The starting design is a 116-residue nanobody set against a mostly helical surface of a Rab-GAP TBC domain-containing protein from Guillardia theta.

Target sequence: MVRMLLHMPEDKLNLRVAQFVMLFKTIYPEINVALEEEEVEVNEWAVSWLRYLLCRELAPDCLLRLWDTYFAAESPDDGILLHTYICLAILDNLQGTIIELSERSEMLSLLHHLPVMDMDQIITQAQSIRDEVYARNLL

Starting nanobody: EVQLVESGGGLVQAGGSLRLSCAASGSNFRISNMGWYRQAPGKQRVVVASIADAVGPLYSNSVKGRFTISRDNAKNTVYLQMNSLKPEDTAVYYCWLRALIGRSYWGQGTQVTVSS

Here is the predicted structure of the unmutated complex.
Amino acid sequence: MVRMLLHMPEDKLNLRVAQFVMLFKTIYPEINVALEEEEVEVNEWAVSWLRYLLCRELAPDCLLRLWDTYFAAESPDDGILLHTYICLAILDNLQGTIIELSERSEMLSLLHHLPVMDMDQIITQAQSIRDEVYARNLL
Amino acid sequence: EVQLVESGGGLVQAGGSLRLSCAASGSNFRISNMGWYRQAPGKQRVVVASIADAVGPLYSNSVKGRFTISRDNAKNTVYLQMNSLKPEDTAVYYCWLRALIGRSYWGQGTQVTVSS
């Protein structure tokens, strides 16, 4: 399962990145403006978040909790479908921090070295975001 | 419709304390992020402190160790305890909150004036 998720075909990855970017800019415009003002491009961090399922960015205990959820899913596709909303929930919780940061290097450091988070809350929030995205037909 | 009610501002001498509160009402959505911003005369509105569901409280460097943010989820209320106040803390303080999906909401602001 992990190998299949990490070896996603490039065209499928490109679709998931495009969907994430569209949702990210729609739901969190204030974060998007803050990053753009410091010339932080989405592809400098979001591609890694989506391609490697946050294995490079999350603290080890947070990663284990997240991937346990993915492994418990009935199919690998259920984990992949939730992952976009996991990334959005993480951004929601970091909104105050990102807006406070005033330099490009600080923003990239944060996005590449995520703080310890309550992953049960992240997972619950991701499910709520997914449900709202579907209810509002944002995809 | 979401309504934010701020209270606790006022005039205080340097070294004193104030406690701001902000209650949110009229919401049928999940509030995920709450915080305080301030705007000093002639300056841009800047973050003071924020609190989210999955991460601990965050503070600007100028207030770390002096200010404490907290929340009461049952009351949809966020608090800012401001200790060791300085004249440079003089500003209009705005309550801010964000729905998990959608937009941010702002209070009308409460004036805090710290005299020397």

Every structure and every effect on binding here is computed rather than measured. Numbering is sequential along each chain and follows no antibody scheme.

All three binder loops reach the target. In CDR1, Ser32 and Asn33 hydrogen-bond to target Asp92. CDR2 lies against target Asn93 and Asp118. CDR3 brings Arg98 to two acidic target residues, and Leu100 and Ile101 to target Ile129. Each edit is made on the incumbent, the best design so far.

## Design 1: Val55Ile

Binder Val55, in CDR2, rests against target Asn93 and Met117. The Val55Ile mutant is classed as neutral for predicted affinity and is not kept. Isoleucine retains both contacts and reaches target Leu94, but the extra carbon apparently adds little.

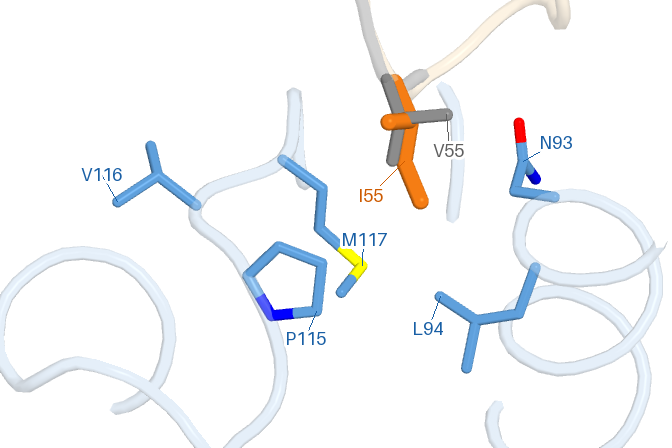
Val55Ile, with the old side chain gray, the new one orange, and target residues including Asn93, Leu94 and Met117 blue. These views use one predicted model apiece and draw its polar contacts as dashes; the text goes by what most predictions agree on, which may be fewer bonds.

## Design 2: Arg98Phe

In CDR3, Arg98 forms salt bridges with target Glu30 and Asp92, hydrogen-bonds to the Ile27 backbone and leans on Tyr28. For the Arg98Phe variant, the computed strength of binding shrinks sharply. No reliable pose emerges, plausibly because an aromatic ring supplies neither the charge nor the hydrogen-bond donors.

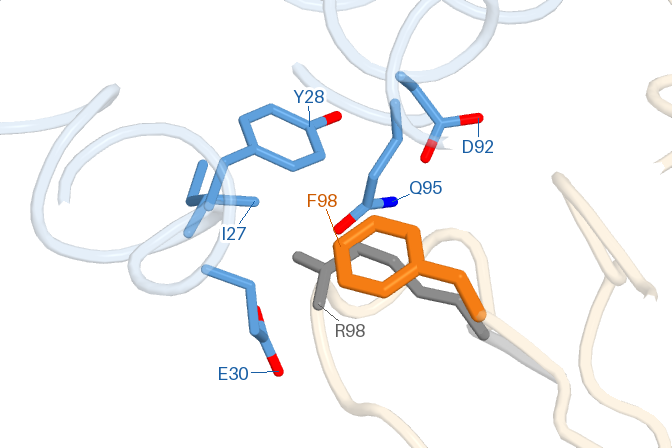
Arg98Phe laid onto the earlier pose, with target Ile27, Tyr28, Glu30 and Asp92.

## Design 3: Ala54Arg

Ala54 in CDR2 makes backbone hydrogen bonds to target Asn93 and Asp118, and nestles against both and Ile122. Carrying Ala54Arg, the binder is predicted to bind far worse than the incumbent. Its placement becomes uncertain. With the backbone so close to the target, arginine probably has no room.

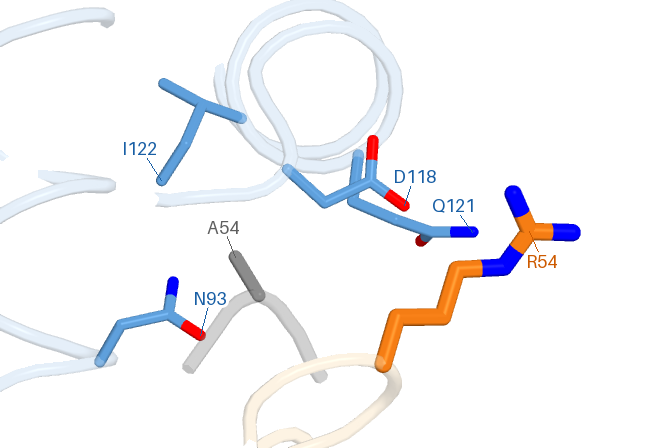
Ala54Arg laid onto the earlier pose, with target Asn93, Asp118, Gln121 and Ile122.

## Design 4: Ser32Val

Ser32 in CDR1 hydrogen-bonds to target Asp92. Predicted affinity for the Ser32Val variant goes down. Valine touches target Asp92 and Gln125 but has no hydroxyl, so the likely cost is a carboxylate deprived of a polar partner.

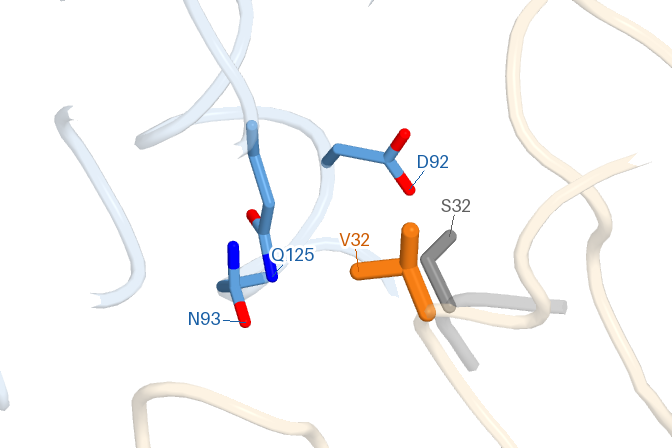
Ser32Val beside target Asp92, Asn93 and Gln125.

## Design 5: Ile101Gln

Ile101 in CDR3 sits among target Ile27, Ile129, Glu132 and Arg136. The prediction classes Ile101Gln as strongly affinity-reducing. The variant has no dependable pose, which suggests that a polar amide is a poor partner for the two target isoleucines.

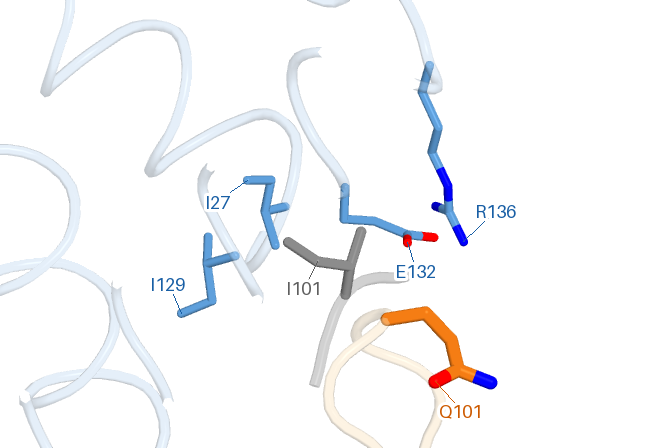
Ile101Gln with target Ile27, Ile129, Glu132 and Arg136.

## Design 6: Asp53Ser

Asp53 in CDR2 hydrogen-bonds to target Gln125 and, through its backbone, to Asn93. For the Asp53Ser variant, the modelled strength of binding grows, and it replaces the starting design as incumbent.

Serine keeps only the backbone bond. Elsewhere, the backbone of binder Ile101 gains a hydrogen bond to target Arg136, and binder Arg98 loses its salt bridge to target Glu30. One possible reason for the gain is that a carboxylate held close to the backbone is costly to strip of water here.

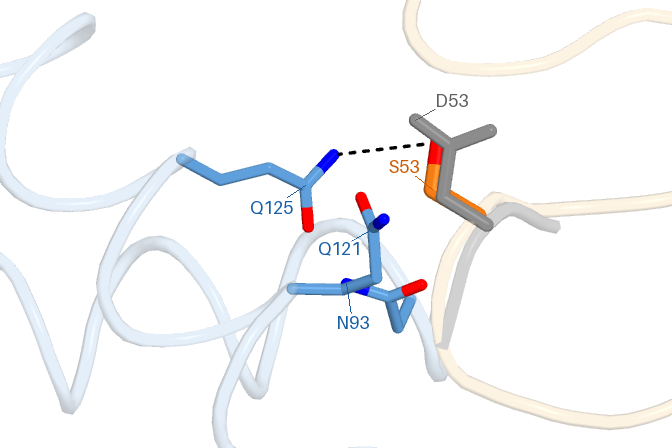
Asp53Ser with target Asn93, Gln121 and Gln125.

## Design 7: Leu58Gln

Leu58 in CDR2 lies against target Gly96. Carrying Leu58Gln, the binder is expected to bind like the incumbent, so leucine stays. Glutamine hydrogen-bonds to target Thr97, while the bond from binder Ile101 to target Arg136 disappears. The position seems to accept either polar or nonpolar contact.

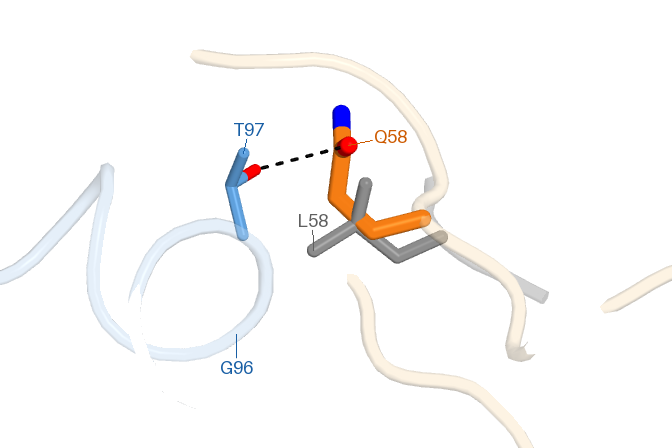
Leu58Gln beside target Gly96 and Thr97.

## Design 8: Val55Leu

Binder Val55 still touches target Asn93 and Met117. Predicted affinity for the Val55Leu variant stays about the same, and valine remains. Leucine trades target Met117 for Pro115 and adds a backbone hydrogen bond to Asn93, apparently an even exchange.

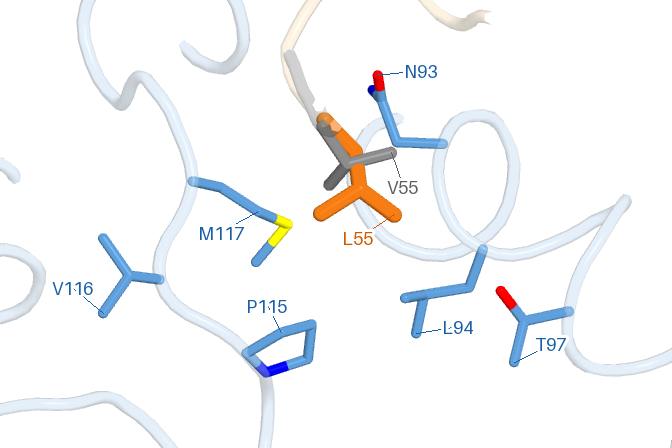
Val55Leu with target residues including Asn93, Pro115 and Met117.

## Design 9: Arg30Asn

Arg30 in CDR1 lies against target Ser128 and hydrogen-bonds to it. The Arg30Asn mutant is computed to be affinity-enhancing, and the edit joins Asp53Ser in the incumbent. Asparagine only grazes Ser128, so the contacts do not explain the gain.

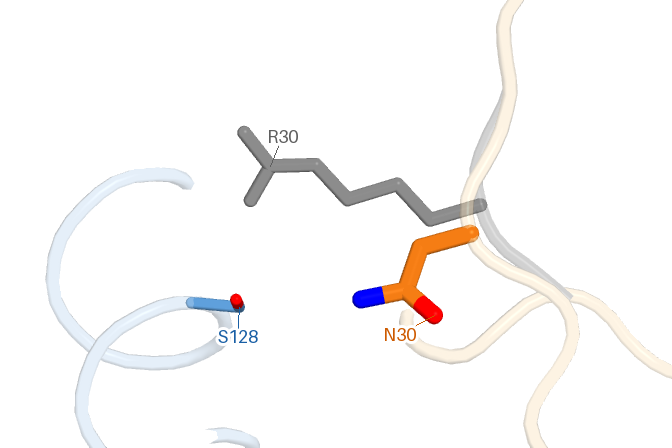
Arg30Asn beside target Ser128.

## Design 10: Ala54Met

Binder Ala54 fits against target Asp118 and Ile122, with both its backbone hydrogen bonds in place. For the Ala54Met variant, the predicted strength of binding shrinks greatly. The binder can no longer be placed with confidence. Since uncharged methionine fares like arginine, size is the likelier problem.

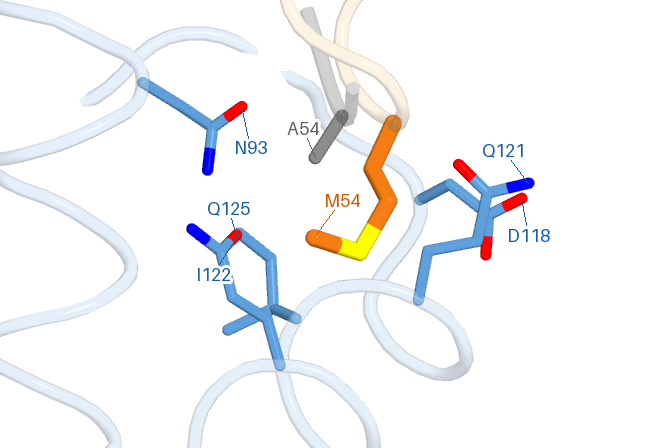
Ala54Met with target residues including Asn93, Asp118 and Ile122.

## Design 11: Ser32Asp

Binder Ser32 retains its hydrogen bond to target Asp92 in the incumbent. Carrying Ser32Asp, the binder is predicted to bind far worse. Aspartate hydrogen-bonds to target Gln125 but sits close to Asp92, and the two negative charges probably repel. Binder framework residue Val47 also loses contact with target Glu100.

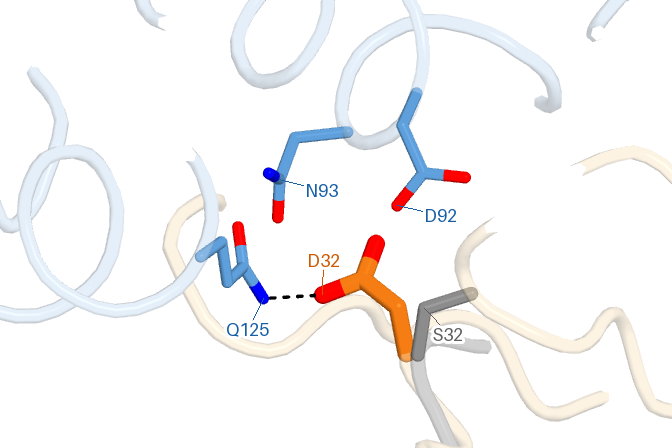
Ser32Asp with target Asp92, Asn93 and Gln125.

## Design 12: Ser53Glu

In the current incumbent, binder Ser53 hydrogen-bonds to target Gln125 as well as making its backbone bond to Asn93. Predicted affinity for the Ser53Glu variant is essentially unchanged, and serine stays.

Glutamate keeps the backbone bond, hydrogen-bonds to target Gln121 and lies along Gln121 and Gln125. Negative charge alone is therefore unlikely to be the drawback of the original aspartate. The longer side chain may carry that charge to a more comfortable spot.

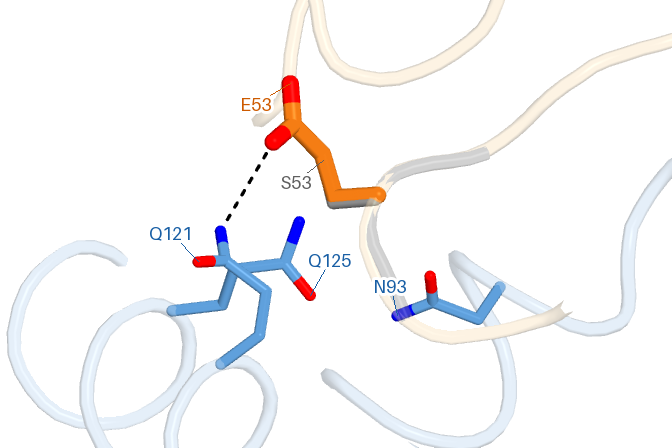
Ser53Glu with target Asn93, Gln121 and Gln125.

## Design 13: Ser32Arg

This edit replaces binder Ser32, the hydrogen-bond partner of target Asp92, with a positive residue. The prediction classes Ser32Arg as affinity-reducing. Arginine forms a salt bridge with Asp92 and reaches target Gln125 and Ile129, but other contacts shift. Binder Leu100 trades target Gln125 for Glu132, binder Ile101 trades target Ile129 for Val133 and Leu138, and binder Val47 leaves target Glu100. Accommodating the bulk seems to cost more than the salt bridge returns.

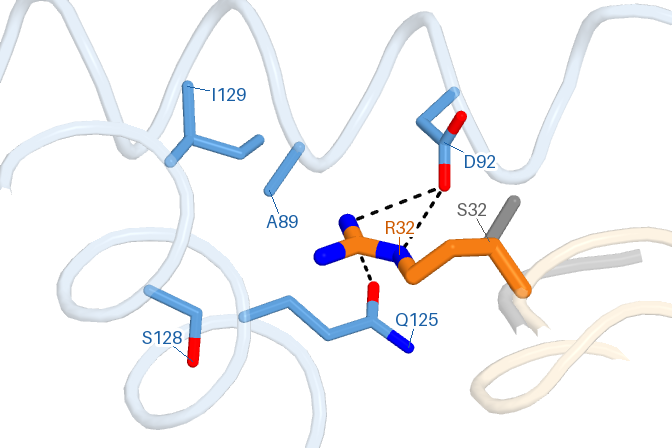
Ser32Arg with target residues including Asp92, Gln125 and Ile129.

## Design 14: Arg103Pro

Arg103 in CDR3 has no consistent contact with the target. For the Arg103Pro variant, the computed strength of binding grows, and the edit is carried forward. Proline makes no lasting contact either, and binder Ser53 loses its bond to target Gln125. The contacts offer no explanation, though proline might stiffen the loop in a useful shape.

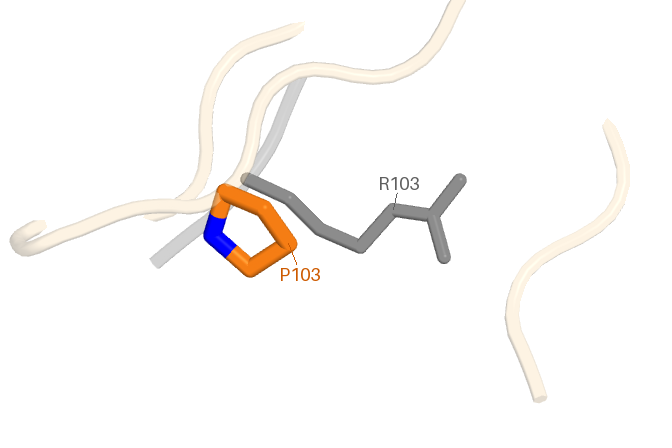
Arg103Pro, with no target residue near enough to be drawn.

## Design 15: Val55Ile

Binder Val55 meets target Asn93 and Met117 in this incumbent too. Carrying Val55Ile, the binder is expected to bind about as well as before, and valine stays. Isoleucine again adds target Leu94, supporting the inference that a little more packing here brings no benefit.

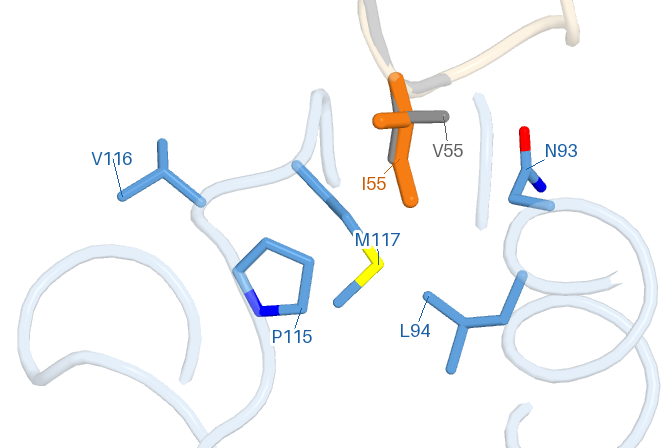
Val55Ile with target residues including Asn93, Leu94 and Met117.

## Design 16: Ala54Gly

This edit removes the methyl group of binder Ala54, the residue resting on target Asp118 and Ile122. Predicted affinity for the Ala54Gly variant goes down steeply.

Both backbone hydrogen bonds survive, but the packing vanishes and binder Leu58 leaves target Gly96. New contacts from binder Val55, Trp96 and Arg98 to target Asn93, Gln95 and Asp92, respectively, do not compensate. The methyl probably fills a small hollow, and glycine may also loosen the loop.

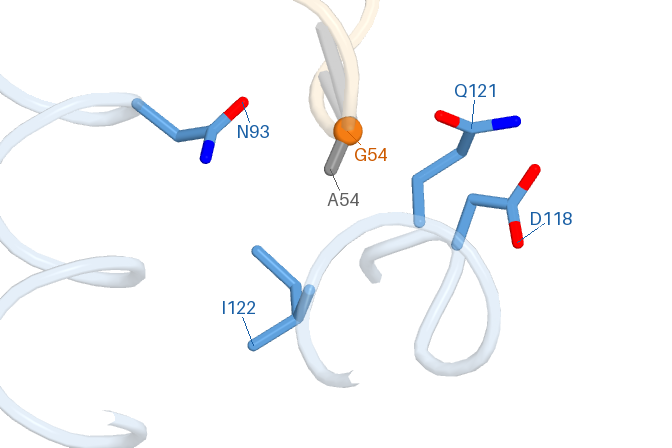
Ala54Gly with target Asn93, Asp118, Gln121 and Ile122.

## What the predictions favor

The best design carries Arg30Asn, Asp53Ser and Arg103Pro, and is predicted to bind far better than the start, with a confidently modelled interface.

Final nanobody: EVQLVESGGGLVQAGGSLRLSCAASGSNFNISNMGWYRQAPGKQRVVVASIASAVGPLYSNSVKGRFTISRDNAKNTVYLQMNSLKPEDTAVYYCWLRALIGPSYWGQGTQVTVSS

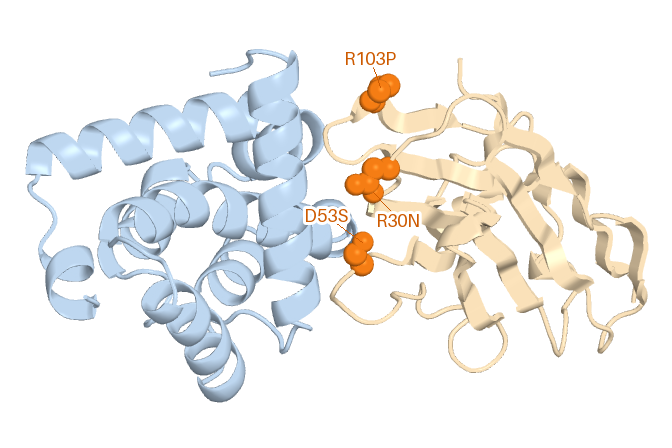
The whole final complex, with the target pale blue, the binder pale orange and the side chains changed from the start as orange spheres.

The predictions favor keeping the central contacts intact. Binder position 54 calls for alanine against target Asp118 and Ile122, since both long side chains and glycine are heavily penalized. Position 32 suits a small hydrogen-bond donor facing target Asp92, with serine preferred over a nonpolar, acidic or bulky basic residue. In CDR3, hydrophobic Ile101 is favored over glutamine beside target Ile27 and Ile129. Binder Arg98 is favored over phenylalanine, and in the final model it holds the target's Ile27 backbone and Tyr28 without its original salt bridges.

Binder positions 55 and 58 tolerate the replacements tried without gaining from them, and position 53 does about equally well with serine or glutamate, but less well with aspartate. Asparagine at 30 and proline at 103 are each preferred to arginine despite little or no target contact. On this surface, the predictions favor refining the residues around the central contacts, and an added hydrogen bond or salt bridge is not by itself a sign of improvement.